# Reading a nanobody interface on YebG

The target is the damage-inducible protein YebG from Gammaproteobacteria, a small protein linked to the bacterial response to DNA damage. The sequence below may be only one domain of it. The binder is a nanobody, which reaches its target mainly through three loops, CDR1, CDR2 and CDR3. Structures and outcomes alike are computed here, not measured in the laboratory.

Target: MAVTALYFSDRDGQDMALKNPDKMLFTTKAEADARDKMLELSEEIMVFLQRRVDNLPDELAEQCALAIAEERDLFQKALKKPELLNEDAE

Starting design: EVQLVESGGGLVQAGGSLRLSCAASGRDLSIFLMGWFRQAPGKERTFVARITGSSGSTYYADSVKGRFTISRDNAKNTVYLQMNSLKPEDTAIYYCAAGNFGLGLLYYQYWGQGTQVTVSS

The two are predicted to dock like this:
Amino acid sequence: MAVTALYFSDRDGQDMALKNPDKMLFTTKAEADARDKMLELSEEIMVFLQRRVDNLPDELAEQCALAIAEERDLFQKALKKPELLNEDAE
Amino acid sequence: EVQLVESGGGLVQAGGSLRLSCAASGRDLSIFLMGWFRQAPGKERTFVARITGSSGSTYYADSVKGRFTISRDNAKNTVYLQMNSLKPEDTAIYYCAAGNFGLGLLYYQYWGQGTQVTVSS
């Protein structure tokens, strides 16, 4: 008997994942978990920035938070080698 | 799939206090960025306070900072807004909302029905 499993982040929820399968449905649990952790991190970074940066509008805080959270592995490496953040920048 | 119900609104004199509650059902509120918003008569809905799901870190609009406190009780699946030193300008319908970054921006997917707060002079 053949069975296929699809995974989604609880933060997205089933309804949103089914409506957006390209971005929110995954064939591996690891991919869904990675997205769930990225969303969690985005939330915390947004509030972290707003508490520390005066007059930071929600829209900018959201964009910064997502940009950083989507690159969590790069930022982790950059703690010891900061030039990595901009190595391919133009 | 999430229901949010606010309570605790009412009429209070300036300088008084109220505590609003937002009870969530259907899913744990700890996976959402929870917020309070308010809408005064004839005006747009505005941000009041938010609290993150994981750490419980809080952020406030300048107009309420130092007077209002957002908190949560995960065992009761409830978010609170403690409102002290109330002013007539705080008169509004207060809404609880739950959101996250689902489509590349912060989106408040679930909203309560609102509770009226009226502050008289």

Residue numbers count along each chain as shown, not by an antibody scheme.

The site on YebG is mostly helical, with one short loop, D10 to G13. It is rich in acid: D10, D12, D15, E40, E43, E44, D58 and E62 all lie in it. Between the acids are oily side chains, including M16, M24, L39, M46, V47 and L66, and a few basic ones, K23, R35 and R51. A binder here has to deal with charge and grease side by side.

Each trial edits the baseline, the best design so far. Try to predict each answer before reading it.

## Trial 1: L103A and Y107L

The starting design is the first baseline. Two CDR3 edits are made together: L103A shortens an oily side chain, and Y107L swaps an aromatic ring for a smaller oily chain. How does the predicted binding change?

Result: The edited design is expected to be about as strong a binder as the baseline, which stays unchanged. In the baseline, L103 rests against target residues M16 and M24, while Y107 has no steady contact. After the edits, A103 only grazes M24 and L107 only grazes E62. Alanine's small size probably explains the lost contact at 103, but the contacts don't show what offsets it.

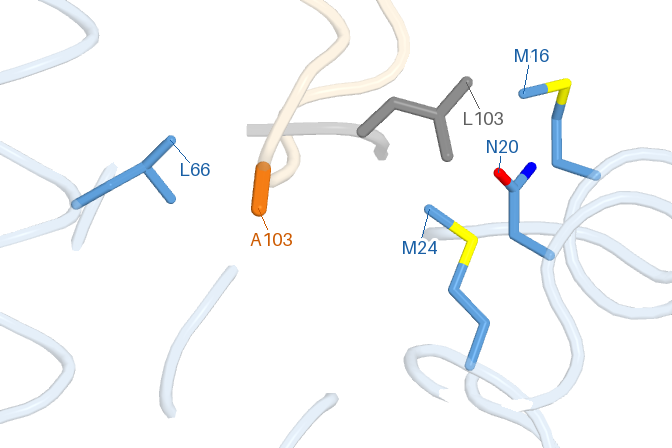
Close-up of L103A, with the old side chain in gray, the new one in orange and target residues M16, N20, M24 and L66 in blue. Dashes in these pictures mark polar contacts in a single prediction; the text goes by what most predictions agree on, which may be fewer bonds.

## Trial 2: I31L and L103A

L103A returns, again on the starting design, now beside I31L in CDR1, which only rearranges the branching of an oily side chain. Does this pairing behave differently?

Result: This version is expected to be a stronger binder, and both edits are carried forward. I31 lies against target residues D10 and R11; L31 keeps only D10. A103 has light contact with M16, N20, K23 and M24 where L103 had firmer contact with M16 and M24. The contacts don't explain the gain. Trial 1 had L103A without a gain, but its partner differed, so neither edit can claim the credit.

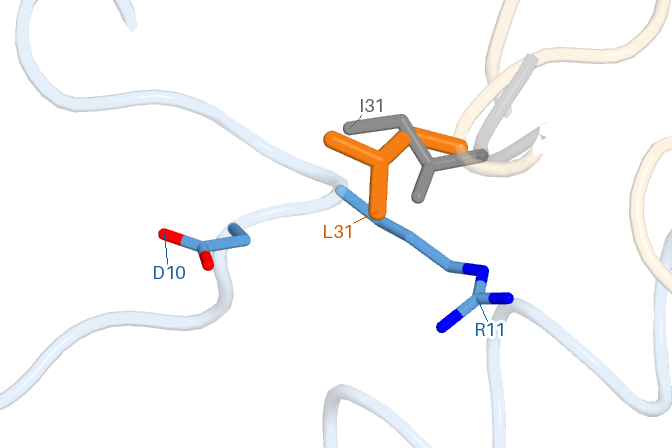
Close-up of I31L, with target residues D10 and R11.

## Trial 3: N100P and G104R

The baseline now carries L31 and A103. Two more CDR3 edits follow: N100P replaces a polar side chain with a rigid, nonpolar one, and G104R puts a long, positive chain where there was none. What happens?

Result: A weaker binder is expected, so the baseline stays. The side chain of N100 hydrogen-bonds to the backbone of target residue R11, and P100 only grazes that residue. R104 gains nothing beyond a light touch on E62. Nearby, L106 loses its contacts with M46 and E62. Proline's side chain cannot hydrogen-bond, which may be part of the cost, though the pair leaves the blame shared.

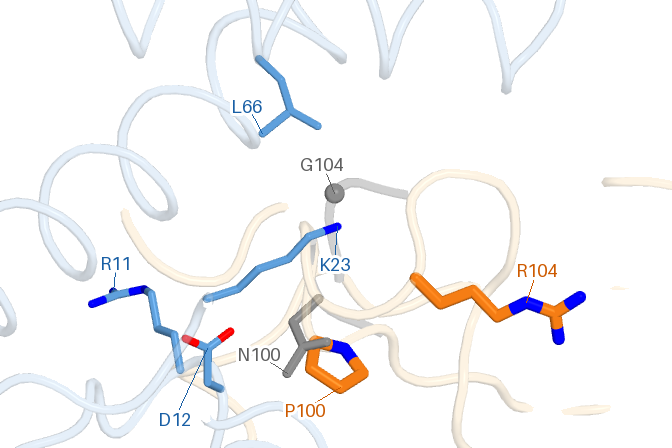
Close-up of N100P and G104R, with target residues R11, D12, K23 and L66.

## Trial 4: Y59F and Y107L

Y59F, in CDR2, removes a hydroxyl group but keeps the ring. Y107L, in CDR3, is tried again, this time on the baseline with L31 and A103. Do two less polar side chains help or hurt?

Result: The pair is expected to make a stronger binder and becomes part of the baseline. F59 rests against target residues Q50 and R51 just as Y59 does. The clearer change is at 107, where Y107 only grazes E62 but L107 lies against M46, D58 and E62. A compact oily chain may suit M46 better, but Y59F arrives at the same time, so the gain belongs to the pair.

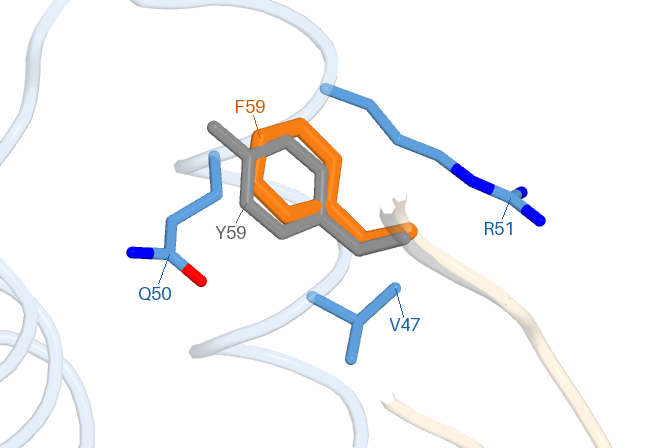
Close-up of Y59F, with target residues V47, Q50 and R51.

## Trial 5: R50G and F101L

The baseline now has L31, F59, A103 and L107. R50G strips a long, positive side chain from CDR2, and F101L trades an aromatic ring for a smaller oily chain in CDR3. How much do these matter?

Result: The edited design is expected to be a weaker binder and is set aside. R50 lies against target residue V47 and forms a salt bridge with D58; G50 has no steady contact. L101 still reaches everything F101 does: S42, E43, M46, E62 and L66. The lost salt bridge is a likely reason, although some cost from F101L cannot be excluded.

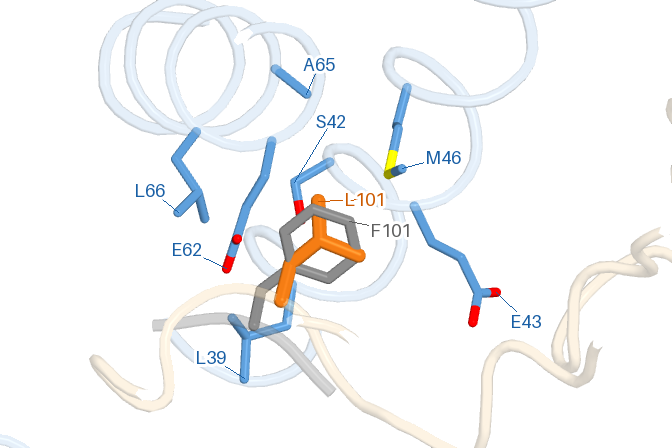
Close-up of F101L, with target residues L39, S42, E43, M46, E62, A65 and L66.

## Trial 6: T52Q and F101K

T52Q lengthens a polar side chain in CDR2, and F101K exchanges the CDR3 ring for a flexible, positive chain. With so many acids at the site, could the lysine pay off?

Result: Far from it: a far weaker binder is expected, and the baseline stays. There, T52 hydrogen-bonds to target residue E44 and touches E43 and V47, while F101 covers S42, E43, M46, E62 and L66. With the edits, the modelled complex has no reliable arrangement, so there are no new contacts to interpret. Lysine may be a poor stand-in for a ring near M46 and L66, but T52Q could also contribute.

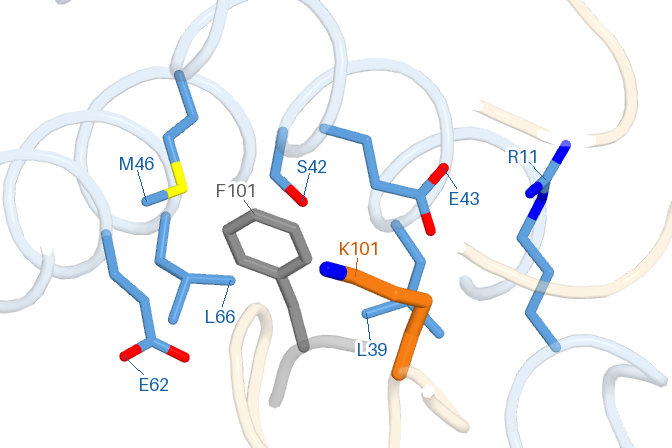
Close-up of F101K, with target residues R11, L39, S42, E43, M46, E62 and L66.

## Trial 7: S55L and L107Y

S55L puts an oily chain in place of a small polar one in CDR2. L107Y restores the starting tyrosine in CDR3. Does the baseline suffer?

Result: No clear difference is expected in binding strength, and the baseline stays. S55 hydrogen-bonds to target residue E44 through both backbone and side chain; L55 merely lies against E44. Y107 leaves M46, D58 and E62 and rests on M16. Meanwhile L106 picks up contact with M46 and a backbone hydrogen bond to E62, which may compensate for some of the losses.

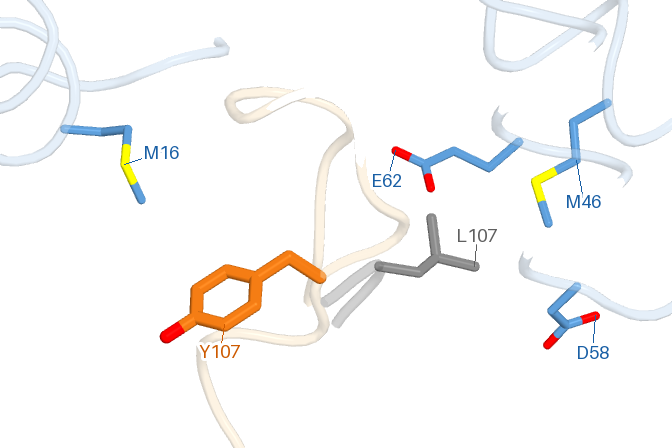
Close-up of L107Y, with target residues M16, M46, D58 and E62.

## Trial 8: L31G and L107G

Both edits remove an oily side chain altogether, one in CDR1 and one in CDR3. Can the backbone alone hold these places?

Result: The double glycine design is expected to be a far weaker binder, so it is not kept. L31 loses its side-chain contact with target residue D10, and L107 loses its contacts with M46, D58 and E62. In return, the backbones of G31 and G107 hydrogen-bond to R11 and E62. The likely problem is the missing oily surface, though the two positions cannot be separated.

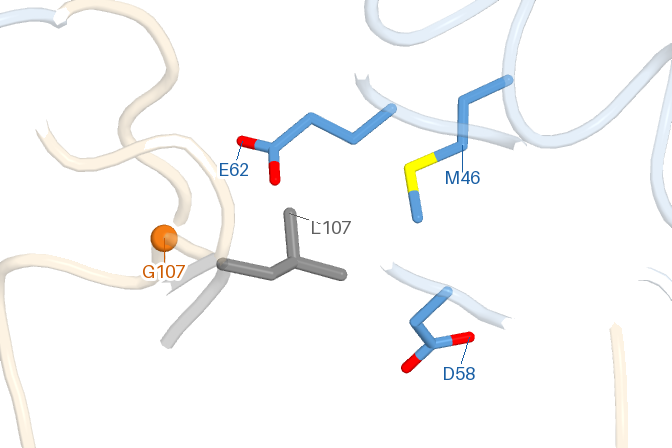
Close-up of L107G, with target residues M46, D58 and E62.

## Trial 9: L31Q and F32H

These neighboring CDR1 edits both add polarity: L31Q replaces an oily chain with an amide, and F32H replaces a phenyl ring with an imidazole. Is a more polar CDR1 welcome beside the target's charged loop?

Result: Such a design is expected to be a far weaker binder, and the baseline holds. Yet Q31 gains hydrogen bonds to target residue R11 from both backbone and side chain, and H32 lightly touches D10, R11, D12 and E43. Against that, R27 loses its hydrogen bond to the backbone of D10. The contacts do not account for so large a drop.

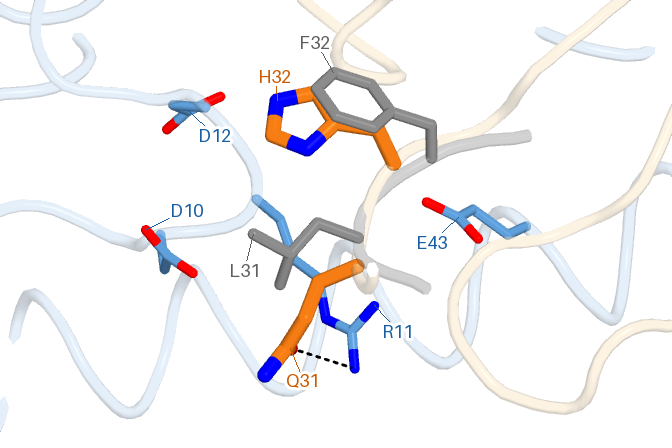
Close-up of L31Q and F32H, with target residues D10, R11, D12 and E43.

## Trial 10: R50G and L107F

R50G appears again in CDR2, now with L107F, which puts a larger, aromatic side chain in CDR3. Does the new ring make up for the missing arginine?

Result: It does not, since a far weaker binder is expected and the baseline stays. G50 again lacks R50's contact with target residue V47 and its salt bridge with D58. F107 touches the same residues as L107: M46, D58 and E62. Losing the positive charge at 50 probably hurts, but the contacts at 107 give no reason for the size of the fall.

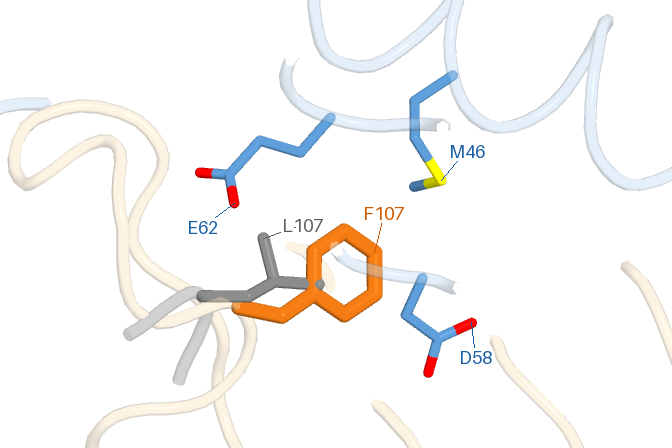
Close-up of L107F, with target residues M46, D58 and E62.

## Trial 11: S57L and T58V

Two CDR2 neighbors become oilier: S57L adds bulk, while T58V keeps a similar shape but loses a hydroxyl. Is the extra grease useful?

Result: The prediction is a weaker binder, and neither edit is kept. S57 hydrogen-bonds to target residue E44; L57 instead lies against V47 and R51. V58 retains the backbone hydrogen bond to R51 that T58 makes. Losing a polar partner for acidic E44 may outweigh the new oily contact, though T58V is not cleared of blame.

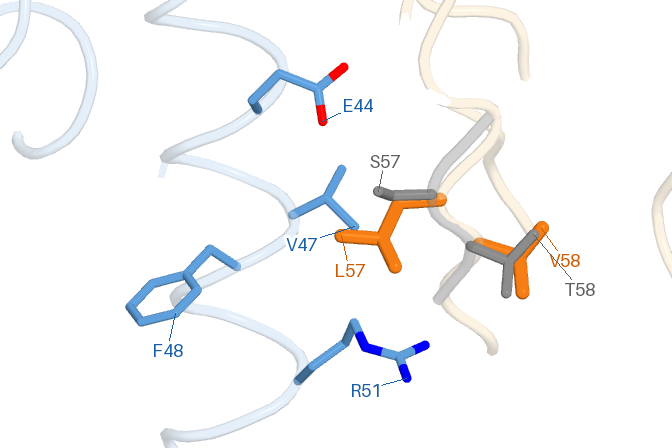
Close-up of S57L and T58V, with target residues E44, V47, F48 and R51.

## Trial 12: S55N and F59Y

S55N enlarges a polar side chain, and F59Y restores the hydroxyl of the starting design. Both lie in CDR2. What do they cost or bring?

Result: Neither a gain nor a loss stands out: the design is expected to bind about as strongly as the baseline, which remains. N55 keeps the backbone hydrogen bond to target residue E44 but not the side-chain one. Y59 rests against Q50 and R51, exactly as F59 does. The ring common to both probably supplies most of what position 59 offers.

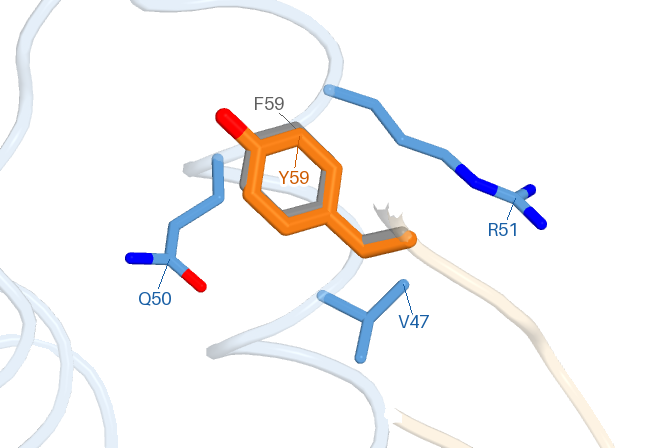
Close-up of F59Y, with target residues V47, Q50 and R51.

## Trial 13: L31I and S55T

L31I restores the starting isoleucine in CDR1, and S55T adds a methyl group in CDR2. Can changes this small matter?

Result: They appear to, as a weaker binder is expected and the baseline stays. Oddly, the contacts look no poorer. I31 lies against target residues D10 and R11, where L31 has only D10, and T55 keeps both hydrogen bonds to E44 while also resting against it. The contacts therefore leave this result unexplained.

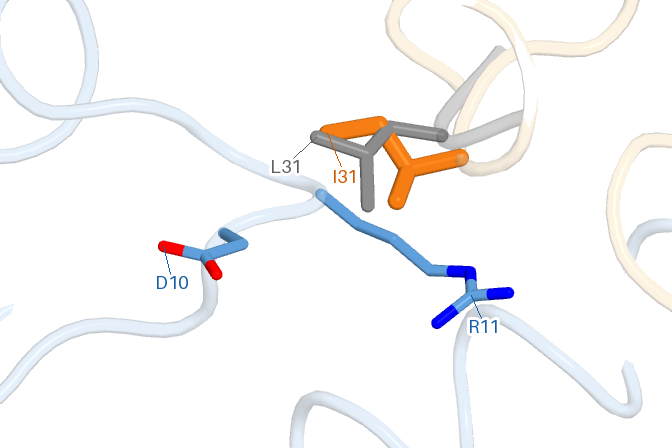
Close-up of L31I, with target residues D10 and R11.

## Trial 14: N100W and F101R

In CDR3, N100W replaces a small amide with a large aromatic side chain, and F101R replaces a ring with a long, positive chain. Can arginine exploit the acids nearby?

Result: Arginine does find an acid, but the design is still expected to be a weaker binder and is dropped. R101 forms a salt bridge with target residue E62 and touches L39, E43 and L66, but loses S42 and M46. W100 rests on M16 and gives up N100's hydrogen bond to the backbone of R11. The new charge pairing probably does not repay what the two edits lose.

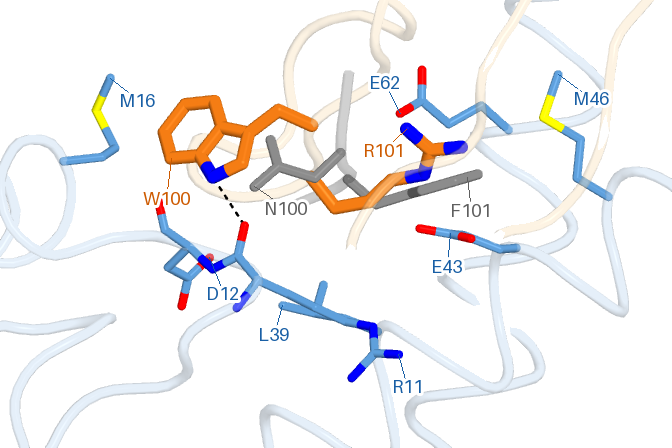
Close-up of N100W and F101R, with target residues R11, D12, M16, L39, E43, M46 and E62.

## Trial 15: S30H and L106A

S30H puts a larger, polar ring in CDR1, and L106A trims an oily side chain in CDR3. What do these edits do?

Result: A stronger binder is expected, and both edits join the baseline. The direct contacts hardly change: H30, like S30, only grazes target residue R11, and neither L106 nor A106 has a steady contact. Elsewhere, the backbone of G102 gains a hydrogen bond to K23. That is too little to explain the gain, and the two edits are not separated.

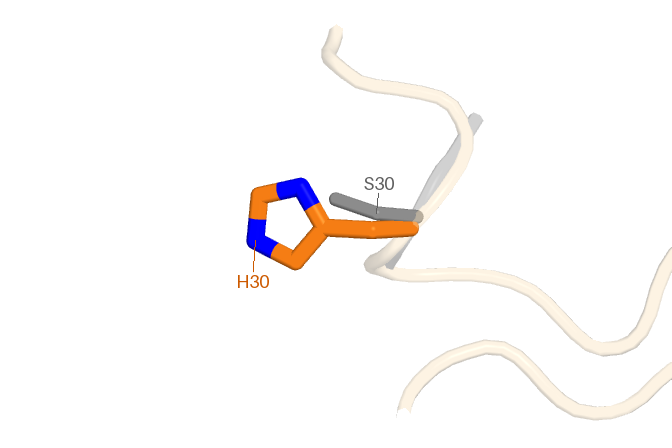
Close-up of S30H, where no target residue is close enough to be drawn.

## Trial 16: R50V and N100L

The baseline now also has H30 and A106. R50V and N100L replace polar side chains with oily ones, in CDR2 and CDR3. Does either position accept the change?

Result: The pair is expected to be a weaker binder, leaving the baseline as it was. R50 touches target residue V47, hydrogen-bonds to Q50 and forms a salt bridge with D58; V50 only grazes V47 and Q50. L100 rests against D12 but loses N100's hydrogen bond to the backbone of R11. An oily chain cannot replace either polar interaction, which probably explains at least part of the loss.

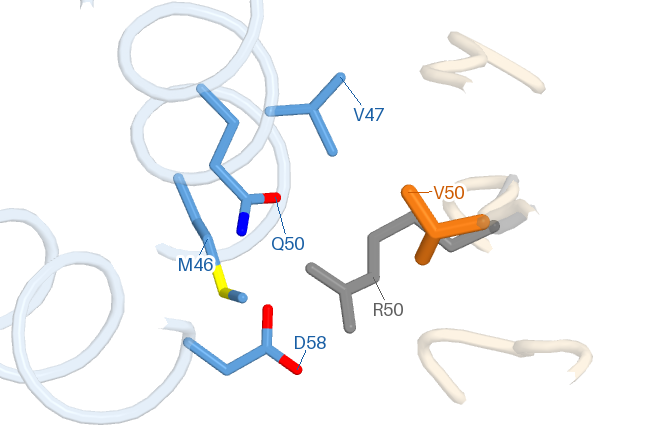
Close-up of R50V, with target residues M46, V47, Q50 and D58.

## Trial 17: N100D and F101K

N100D turns a neutral CDR3 side chain negative, and F101K makes its neighbor positive. How do these charges suit the site?

Result: Badly, by the prediction: a far weaker binder is expected, and the baseline stands. D100 loses the hydrogen bond to the backbone of target residue R11 and sits near D12, which has the same charge. K101 keeps only E43 of the five residues F101 touches. Repulsion at 100 and lost oily contact at 101 are both plausible reasons.

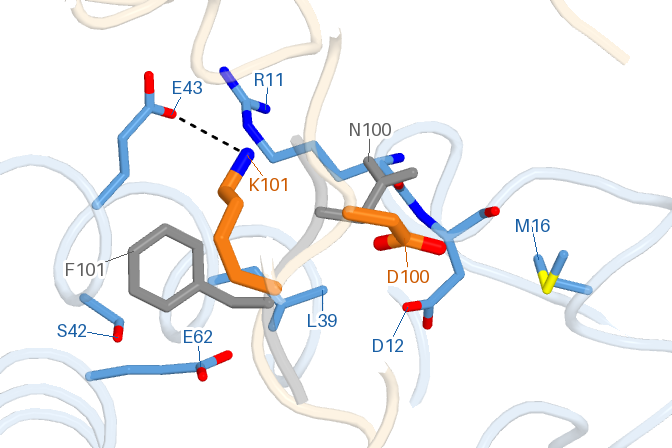
Close-up of N100D and F101K, with target residues R11, D12, M16, L39, S42, E43 and E62.

## The final design

The overall best is the baseline left by trial 15. It differs from the start by S30H, I31L, Y59F, L103A, L106A and Y107L, and is expected to be a far stronger binder than the starting design.

Final design: EVQLVESGGGLVQAGGSLRLSCAASGRDLHLFLMGWFRQAPGKERTFVARITGSSGSTFYADSVKGRFTISRDNAKNTVYLQMNSLKPEDTAIYYCAAGNFGAGLALYQYWGQGTQVTVSS

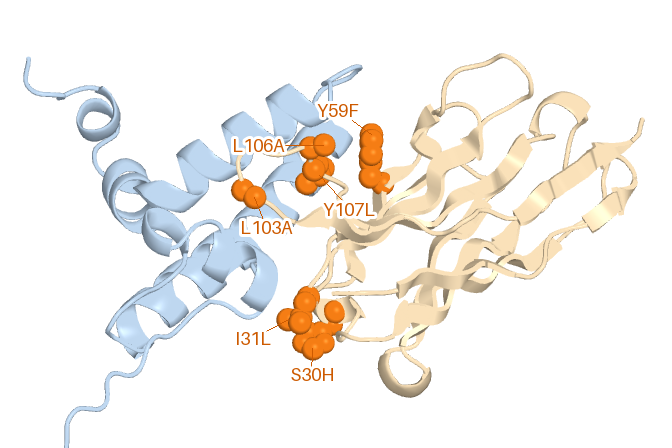
The whole final complex, with the target in pale blue, the binder in pale orange and the side chains that differ from the start as orange spheres.

## What this target wants from a binder

Every trial changes two residues, so these lessons are what the predictions favor, not isolated effects.

Position 50 favors a long, positive side chain, able to pair with target residue D58 while resting on V47. Glycine and valine both lose that pairing, and all three trials with them are expected to bind more weakly.

Position 101 favors phenylalanine, set among S42, E43, M46, E62 and L66. Leucine, arginine and lysine all appear in weaker designs, and the two with lysine are far weaker. Nearby acids are not enough to make a positive chain welcome here.

Position 100 favors asparagine, whose side chain hydrogen-bonds to the backbone of R11. Proline, tryptophan, leucine and aspartate all lose that bond in weaker designs, and aspartate also risks repulsion from D12.

Position 31 favors leucine, although its contacts do not show why. Glycine, glutamine and even isoleucine come with losses. At 107, leucine works well against M46 and E62; tyrosine may be tolerated, while the designs with glycine or phenylalanine fall far behind.

Some places look more forgiving. Phenylalanine and tyrosine make the same contacts at 59, and serine at 55 can apparently give way to leucine or asparagine, though the design with threonine is weaker. The benefits of the pairs I31L with L103A and S30H with L106A remain unexplained.

In short, the predictions favor arginine at 50, asparagine at 100 and an aromatic ring at 101, with oily leucines at 31 and 107. They advise against removing the positive charge at 50, adding charge at 101, or putting a negative charge beside D12.